# A nanobody against a bacterial DUF59 domain-containing protein

The starting design is a nanobody set against the loops and short helices of a bacterial DUF59 domain-containing protein. Its CDR1, CDR2 and framework meet a stretch near the end of the target chain, while CDR3 reaches adjoining loops.

Target sequence: MVTEEKVKEAVAQVIDPEIRLNVVDLGFIYGIEVEEGNVDIKMTLTTRGCPLHQLLSKQVEEVVHSIEGVKSVKVNLVWDPPWSPKMMTDSAKKFLGFRDDMMEE

Starting nanobody: QVQLQESGGGLVQAGGSLRLSCAASGNVSGIDYMGWYRQAPGKEREFVAGIASRNTNYADSVKGRFTISRDNAKNTVYLQMNSLKPEDTAVYYCAALRFLEARLYWGQGTQVTVSS

A model of the two together, with the target as the first chain:
């Protein structure tokens, strides 16, 4: 029995090797849909064409495929809305010492 | 690639002051956030102070004693540390974050030792 919550837990194992925070904490996961073991993930990265994109999206696919009951995984890279540091989780912001009011609007 | 070089660490008596510097070089355009972090022996690295375009932030343990500032012309961030305590003893690391890449760059660290 595959749930959105289990998928999110698995995806949180994927670490951006440069910033050393997981892709969920970084705010890279825009959506997770689960239908009878078929998983669709909307994922962003900060810029198009970055070589790290293929590595991270493939790692997301792999960890989700390892969940018992998953039949298929589709990872869709999207850039709308554009990523912003405000999308990071509270945990990630605390680790960095970042507050949303530190940036220009 | 961004290179960060910290300087200004050393040995100082409790109650004293030090000023740390972190100079950024290489591809420095688009650095949005810079911060200071510290790691004491046997402890995890912790946030000390951060600065971005609009504002600063400080860990509670250093508020009122430490001041972060930036010289944009030199791509350099400073940490003025006043009223130093033995518990401030740590390796201090500078970090820079470029939001466009979601990329965090670290310096090699500078030792600060506060004797009682």
């Amino acid at each position: 029995m595959v749930t959105e919550e289990k998928v999110k837990e698995a995806v949180a194992q994927v670490i951006d090797p440069e910033i050393r925070l997981n892709v969920v904490d970084l705010g890279f996961i825009y959506g997770i849909e689960v239908e009878e073991g078929n998983v669709d993930i909307k994922m962003t990265l900060t810029t198009r064409g970055c070589p790290l994109h293929q590595l991270l999206s493939k790692q997301v696919e792999e960890v989700v495929h390892s969940i018992e009951g998953v039949k298929s995984v589709k990872v869709n890279l999207v850039w709308d809305p554009p990523w912003s540091p405000k999308m990071m989780t509270d945990s990630a912001k605390k680790f960095l010492g970042f507050r949303d009011d530190m940036m220009e609007e | 690639q961004v290179q960060l070089q910290e300087s200004g660490g050393g040995l100082v008596q409790a109650g004293g002051s030090l000023r740390l510097s972190c100079a950024a070089s290489g591809n420095v355009s688009g650095i949005d956030y810079m911060g200071w972090y510290r790691q004491a022996p046997g402890k995890e690295r912790e946030f000390v102070a951060g600065i971005a375009s609009r504002n600063t932030n400080y860990a509670d343990s250093v508020k009122g004693r430490f001041t972060i500032s930036r010289d944009n012309a030199k791509n350099t961030v400073y940490l003025q540390m006043n009223s130093l305590k033995p518990e401030d003893t740590a390796v201090y690391y500078c970090a820079a974050l470029r939001f466009l890449e979601a990329r965090l760059y670290w310096g090699q660290g500078t030792q600060v030792t506060v004797s009682s």

Numbering runs sequentially along each chain, without an antibody scheme. All structures and effects on binding here are computed, not measured. Each variant is built on the best design so far, the current lead, and compared with it.

## Contacts from CDR2 and CDR3

Problem: Binder Asn57 hydrogen-bonds to the target's Gly97 backbone and Arg99, while binder Leu104 rests on target Ile19. What does N57Q/L104F do?

Solution: The pair is expected to hurt. Phe104 adds contact with target Leu96, but Gln57 only leans on target Gly97, Arg99 and Met102. Binder Ser53 and Arg54 also lose hydrogen bonds, though Asn55 gains one. The net polar loss may be responsible, but neither replacement is isolated.

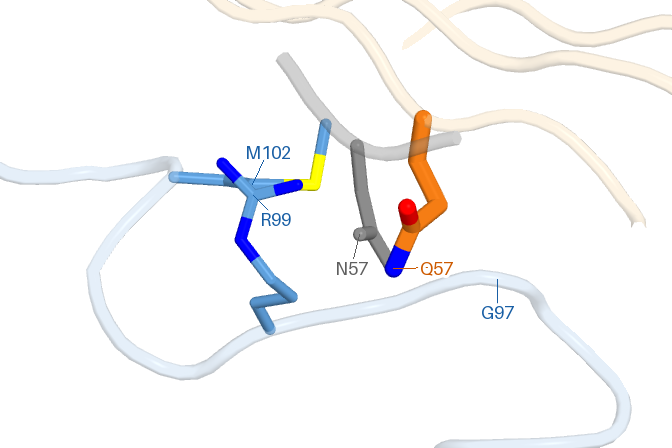
N57Q beside target Gly97, Arg99 and Met102, with the old side chain gray, the new one orange and target residues blue. Here and below, any dashes link polar atoms that lie close in one sampled model; the description keeps to bonds found in a majority of the models.

Problem: L104M replaces the branched leucine on target Ile19 with flexible methionine. How does it fare?

Solution: Predicted affinity decreases. The variant has no reliable placement, so contacts cannot explain why this mild change costs binding in the starting design.

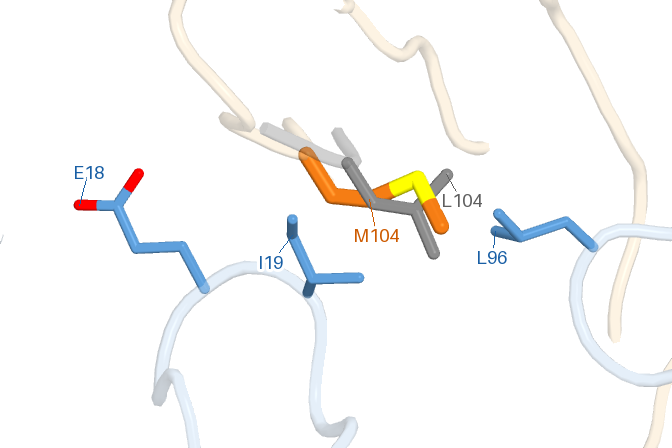
L104M near target Glu18, Ile19 and Leu96.

Problem: Binder Leu100 only grazes target Thr47, and Leu104 lies against target Ile19. What follows from L100I/L104P?

Solution: It is predicted to diminish binding sharply, leaving the pose uncertain. Proline restricts the backbone and could distort CDR3, although isoleucine may share the blame.

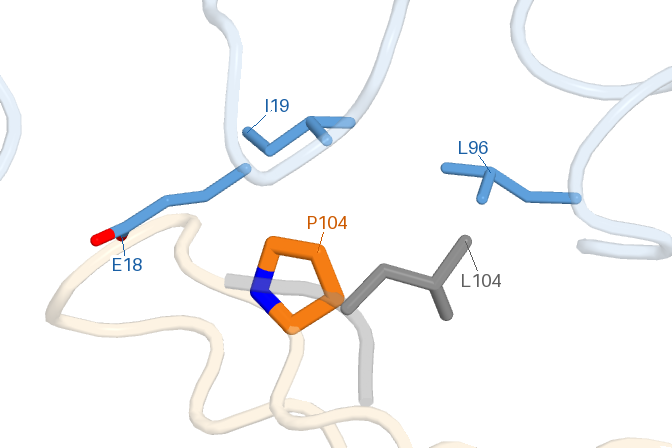
L104P near target Glu18, Ile19 and Leu96.

## Facing the target's Leu96 to Met102 stretch

Problem: Binder Tyr33, in CDR1, lies on target Phe98 and Met102 and hydrogen-bonds to the backbone of target Leu96 and Gly97. What happens with Y33R/L100D, which also changes the leucine grazing target Thr47?

Solution: The combination is computed to be strongly unfavorable, with no dependable pose. A charge probably suits the greasy surface under position 33 poorly, but the aspartate's effect is inseparable here.

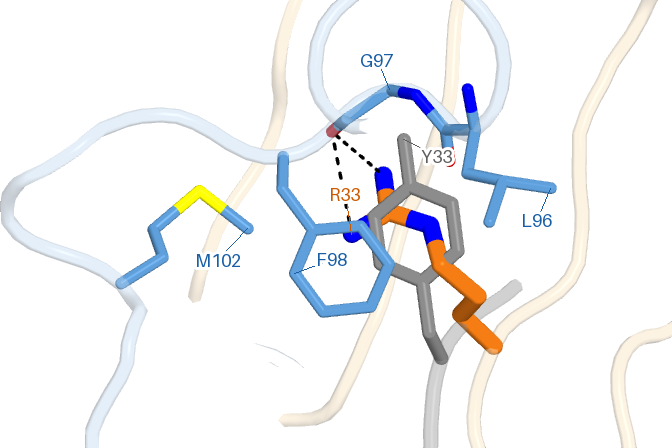
Y33R with target Leu96, Gly97, Phe98 and Met102.

Problem: Binder Asn57 combines hydrogen bonding with packing against target Arg99 and Met102. What is the effect of N57Y?

Solution: Predicted affinity falls steeply, and the binder cannot be placed with confidence. A bulky ring likely cannot reproduce the short amide's approach to the target's Gly97 backbone.

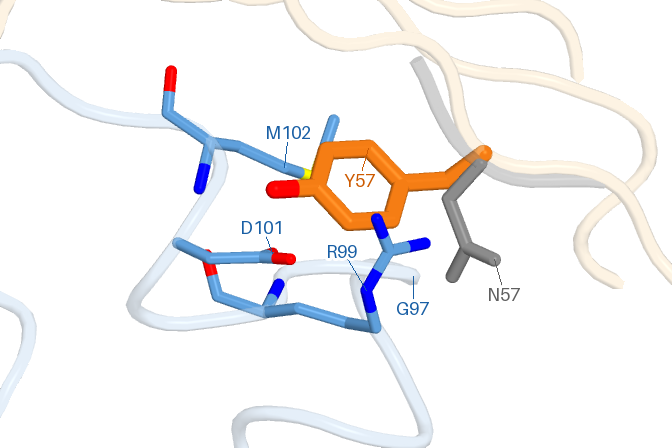
N57Y, overlaid on the earlier design's pose, near target Gly97, Arg99 and Met102.

Problem: Y33H puts a different ring where tyrosine covers target Phe98 and Met102. What results?

Solution: This is expected to hurt badly, and no trustworthy pose emerges. Histidine is smaller and more polar, so it probably covers these hydrophobic side chains poorly.

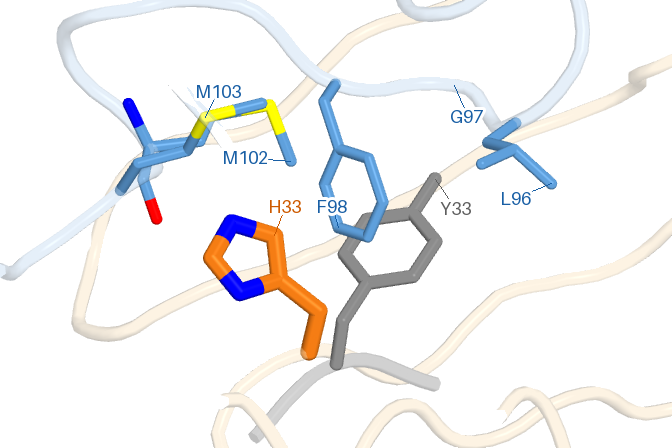
Y33H facing target Leu96, Gly97, Phe98 and Met102.

Problem: Binder Gly50, in CDR2, has only faint contact with target Met102. What does G50P do?

Solution: The replacement is computed to be very unfavorable, and the docking becomes uncertain. Proline adds bulk and removes a backbone hydrogen-bond donor, either of which could disturb this strand.

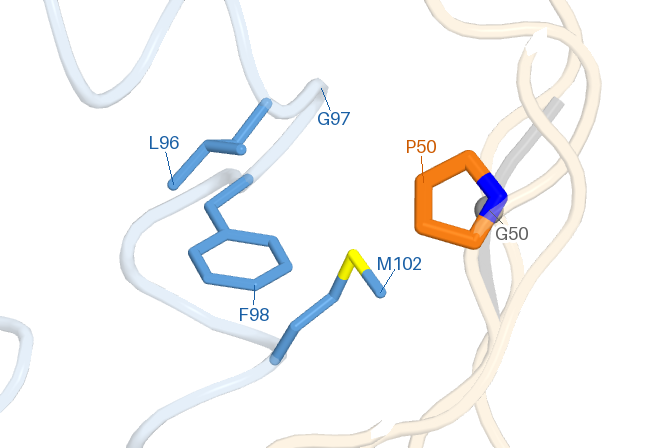
G50P near target Leu96, Gly97, Phe98 and Met102.

Problem: Neighboring binder Ile51 also just brushes target Met102. How does I51D compare?

Solution: A large drop in affinity is predicted, without a credible pose. The contacts offer no explanation, but this isoleucine usually faces a nanobody's core, where a charge would be disruptive.

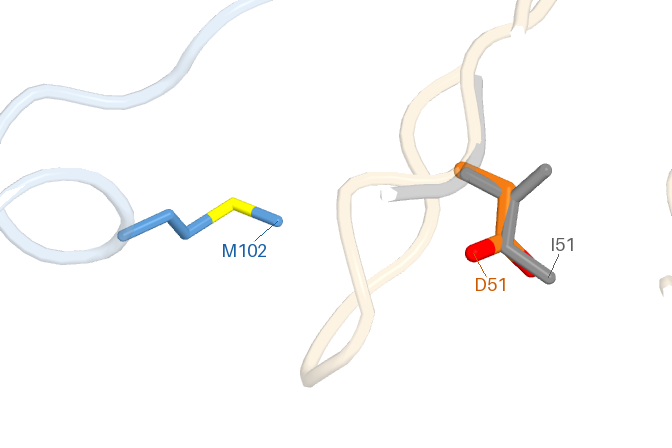
I51D with target Met102.

## CDR2 and the neighboring loops

Problem: Binder Asn57 bonds to target Gly97 and Arg99, and the backbone of binder Glu101 hydrogen-bonds to target Thr46. What comes of N57K/E101I?

Solution: Together they are predicted to diminish binding greatly, and the placement is unresolved. Lysine would sacrifice the amide and bring positive charge near target Arg99, while isoleucine might reshape CDR3. Either could be responsible.

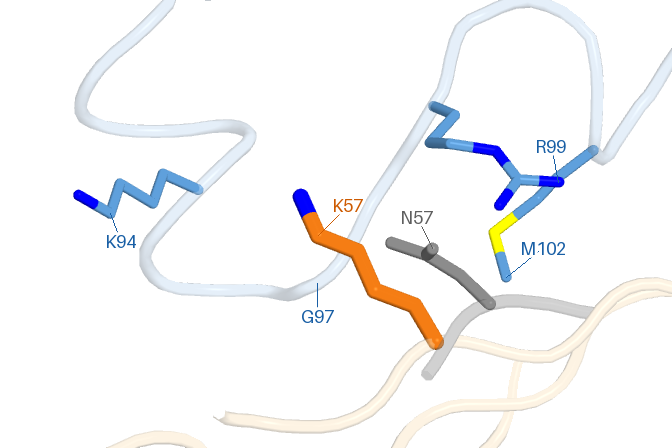
N57K among target Lys94, Gly97, Arg99 and Met102.

Problem: Binder Gly50 skims target Met102, and binder Arg103 forms a salt bridge with target Glu18. What does G50K/R103Y bring?

Solution: The pair is expected to hurt severely and yields no convincing pose. Tyrosine cannot keep the salt bridge, and lysine may crowd the space glycine leaves open; their shares are unknown.

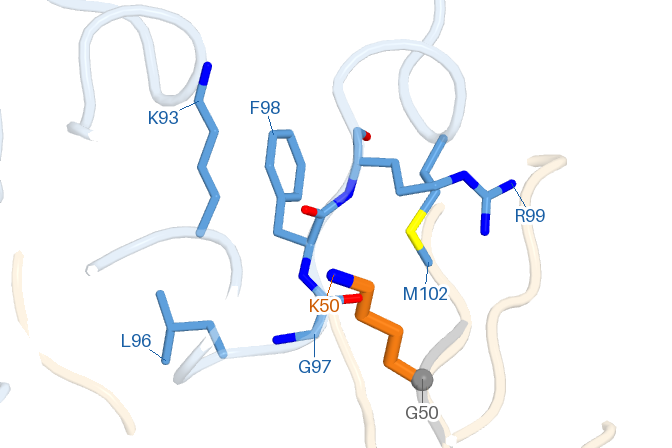
G50K, overlaid on the earlier design's pose, near target Leu96, Gly97, Phe98 and Met102.

Problem: Binder Asn55, in CDR2, sits against target Met102. What is the outcome of N55K?

Solution: It is predicted to boost binding and becomes the current lead. Lys55 keeps that packing, hydrogen-bonds to the target's Asp101 backbone and forms a salt bridge with target Glu104. A long, positive side chain seems to suit this acidic patch, despite contacts lost by binder Ser53 and Arg54.

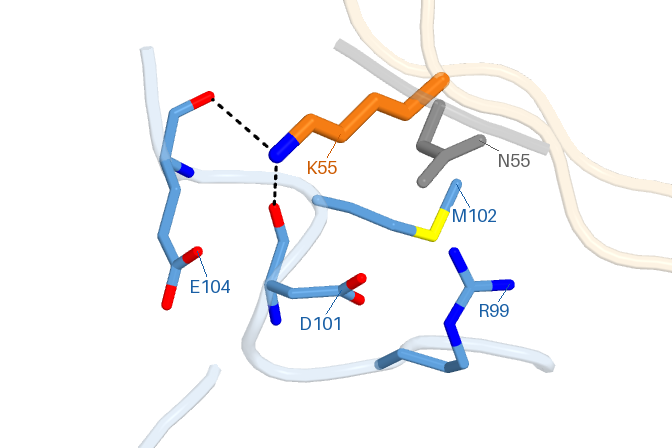
N55K with target Arg99, Asp101, Met102 and Glu104.

Problem: With Lys55 retained, Y33S/I51L alters the tyrosine on target Phe98 and Met102 and the isoleucine brushing that methionine. How does it perform?

Solution: Predicted affinity decreases drastically, with no settled pose. Serine probably leaves the hydrophobic patch uncovered, though leucine may contribute too.

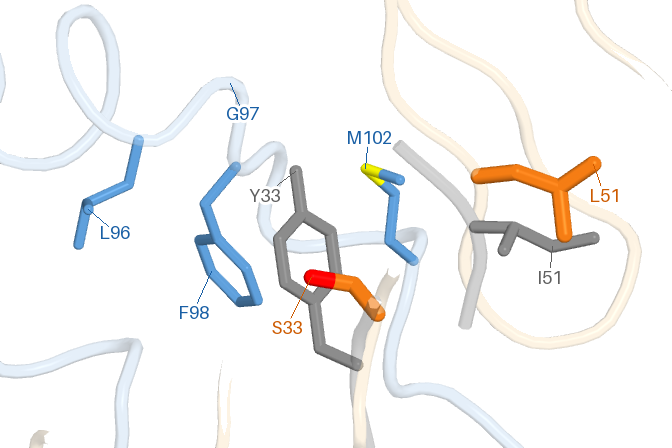
Y33S/I51L near target Leu96, Gly97, Phe98 and Met102.

## Along CDR3

Problem: In the current lead, binder Leu100 has only glancing contact with target Thr46. What does L100A do?

Solution: Predicted binding is essentially unchanged, so the lead keeps leucine. Alanine grazes the same threonine, suggesting that the larger side chain adds little to the interface.

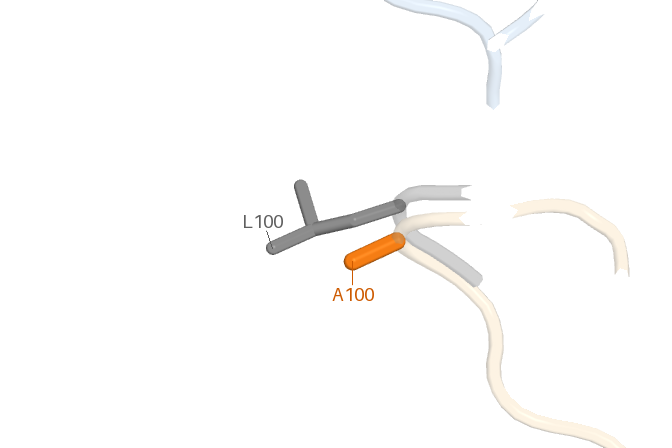
L100A, with no target residue close enough to be drawn.

Problem: Binder Leu97 makes no consistent contact with the target. What happens with L97F?

Solution: The replacement is computed to be favorable and joins Lys55 in the current lead. Phe97 nestles against target Ile19, Trp83 and Phe98, apparently filling a hydrophobic space that leucine leaves open. Meanwhile, binder Lys55 switches its salt bridge to target Asp101 and leaves target Met102, and binder Tyr33 loses its bond to target Gly97.

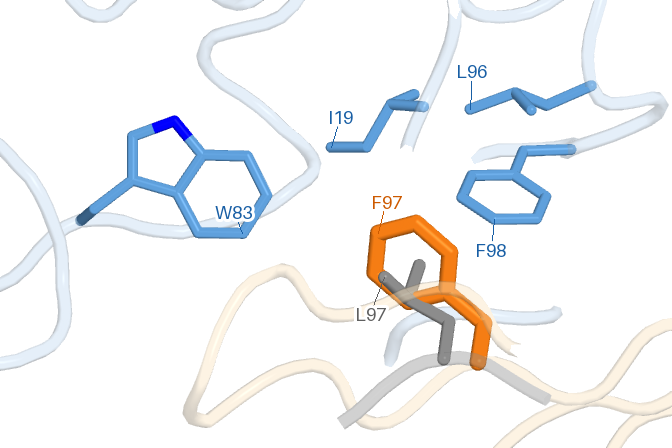
L97F among target Ile19, Trp83, Leu96 and Phe98.

Problem: Binder Phe99 presses on target Pro85, Phe98 and Met103, while Leu100 skims target Thr46. What is the effect of F99H/L100N?

Solution: Predicted affinity decreases. His99 merely grazes target Pro85 and Met103, Asn100 stays peripheral, and binder Phe97 and Leu104 lose target Ile19. Since position 100 tolerates alanine, the more polar ring at 99 is the likelier cause, though it is not tested alone.

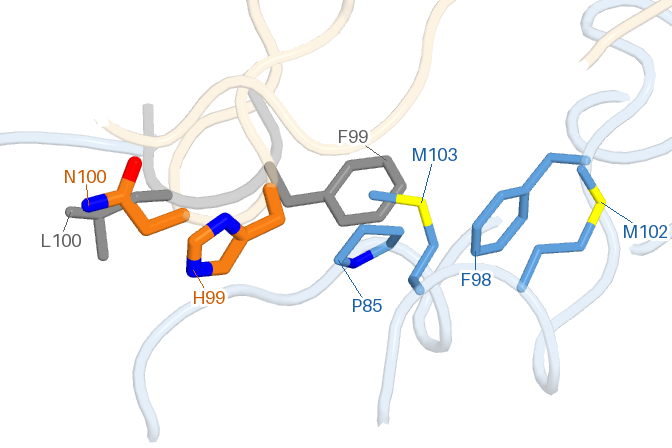
F99H/L100N near target Pro85, Phe98, Met102 and Met103.

## CDR1 and its surroundings

Problem: Binder Tyr33 now bonds to the target's Leu96 backbone and covers target Phe98 and Met102; binder Asn57 bonds to the target's Gly97 backbone. What does Y33F/N57F do?

Solution: It is expected to hurt greatly, and the pose is indeterminate. Phe57 is the likelier culprit, because the similar tyrosine there is very unfavorable by itself.

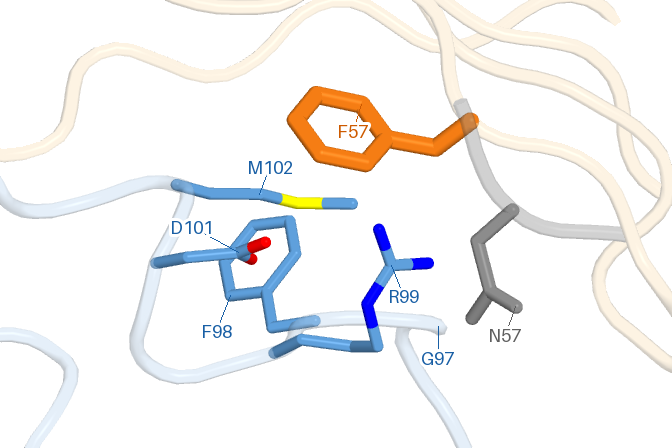
N57F near target Gly97, Arg99, Asp101 and Met102.

Problem: Y33R alone replaces the ring over target Phe98 and Met102, now alongside binder Lys55 and Phe97. What results?

Solution: The change is predicted to diminish binding sharply, with no reliable docking. Arginine suffices for the loss, supporting the inference that this patch prefers a hydrophobic ring.

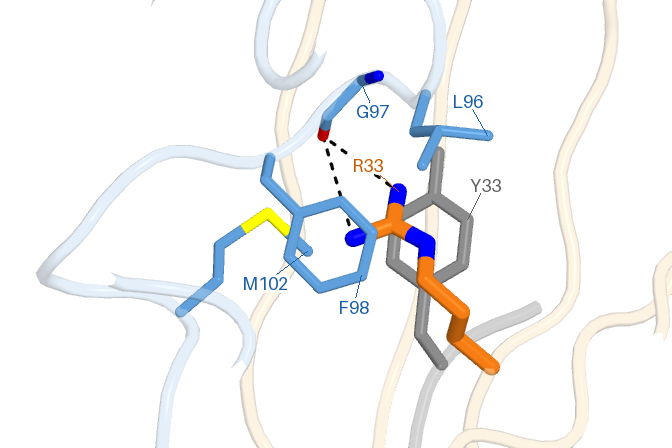
Y33R beside target Leu96, Gly97, Phe98 and Met102.

Problem: Y33F/L104M removes the binder hydroxyl near target Leu96 and replaces the leucine on target Ile19. How does it fare?

Solution: The pair is expected to help and becomes the current lead. Phe33 gives up the hydrogen bond but still covers target Phe98 and Met102, while Met104 touches both target Ile19 and Leu96. Broader hydrophobic packing may explain the gain. Neither replacement earns sole credit, and L104M alone is unfavorable in the starting design, so context appears to matter.

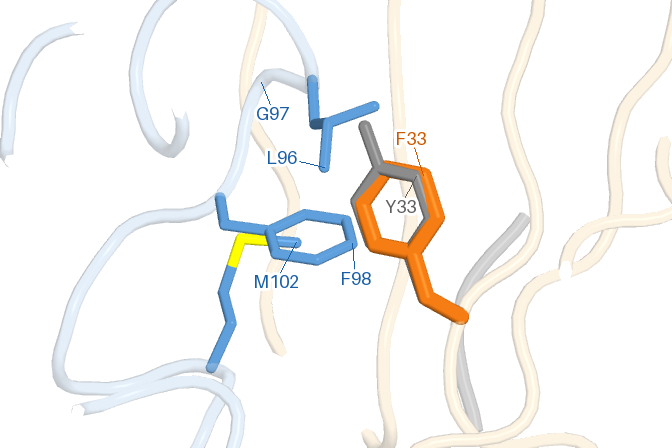
Y33F with target Leu96, Gly97, Phe98 and Met102.

## The whole interface

The best design overall carries Y33F/N55K/L97F/L104M. Its interface is modelled with confidence, and its predicted binding is far better than the starting design's.

Final nanobody: QVQLQESGGGLVQAGGSLRLSCAASGNVSGIDFMGWYRQAPGKEREFVAGIASRKTNYADSVKGRFTISRDNAKNTVYLQMNSLKPEDTAVYYCAAFRFLEARMYWGQGTQVTVSS

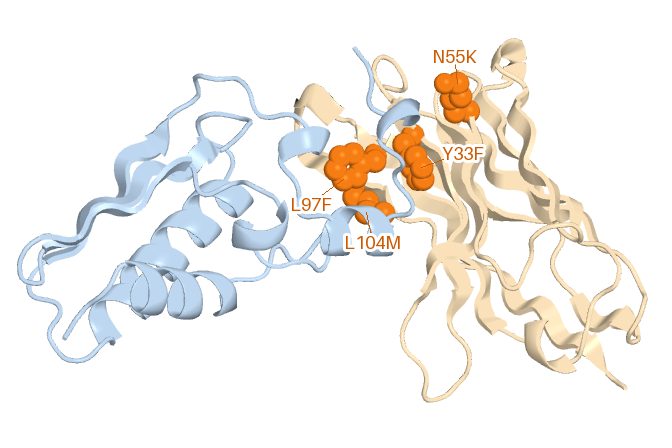
The final complex, with the target pale blue, the binder pale orange and side chains that differ from the start as orange spheres.

The predictions favor hydrophobic rings at binder positions 33, 97 and 99, surrounding target Phe98 and reaching target Ile19, Trp83, Pro85 and Met102. The ring at 33 appears more important than its hydroxyl. Position 104 suits an aliphatic side chain on target Ile19, with methionine favored only alongside the other final replacements. Framework Tyr37 and Phe47 cover target Leu96 in both the starting and final designs.

Around this core, the predictions favor lysine at binder position 55 for the target's acidic Asp101 and Glu104, and a short amide at 57 for its Gly97 backbone. They also support keeping binder Arg103 opposite target Glu18, although it is never replaced alone. Position 100 can shrink to alanine with little predicted effect.

They argue against charged or small polar residues at binder position 33, bulky rings at 57, proline at 50 and aspartate at 51. Even a position that scarcely touches the target can be costly to change, perhaps because it supports the binder's own shape.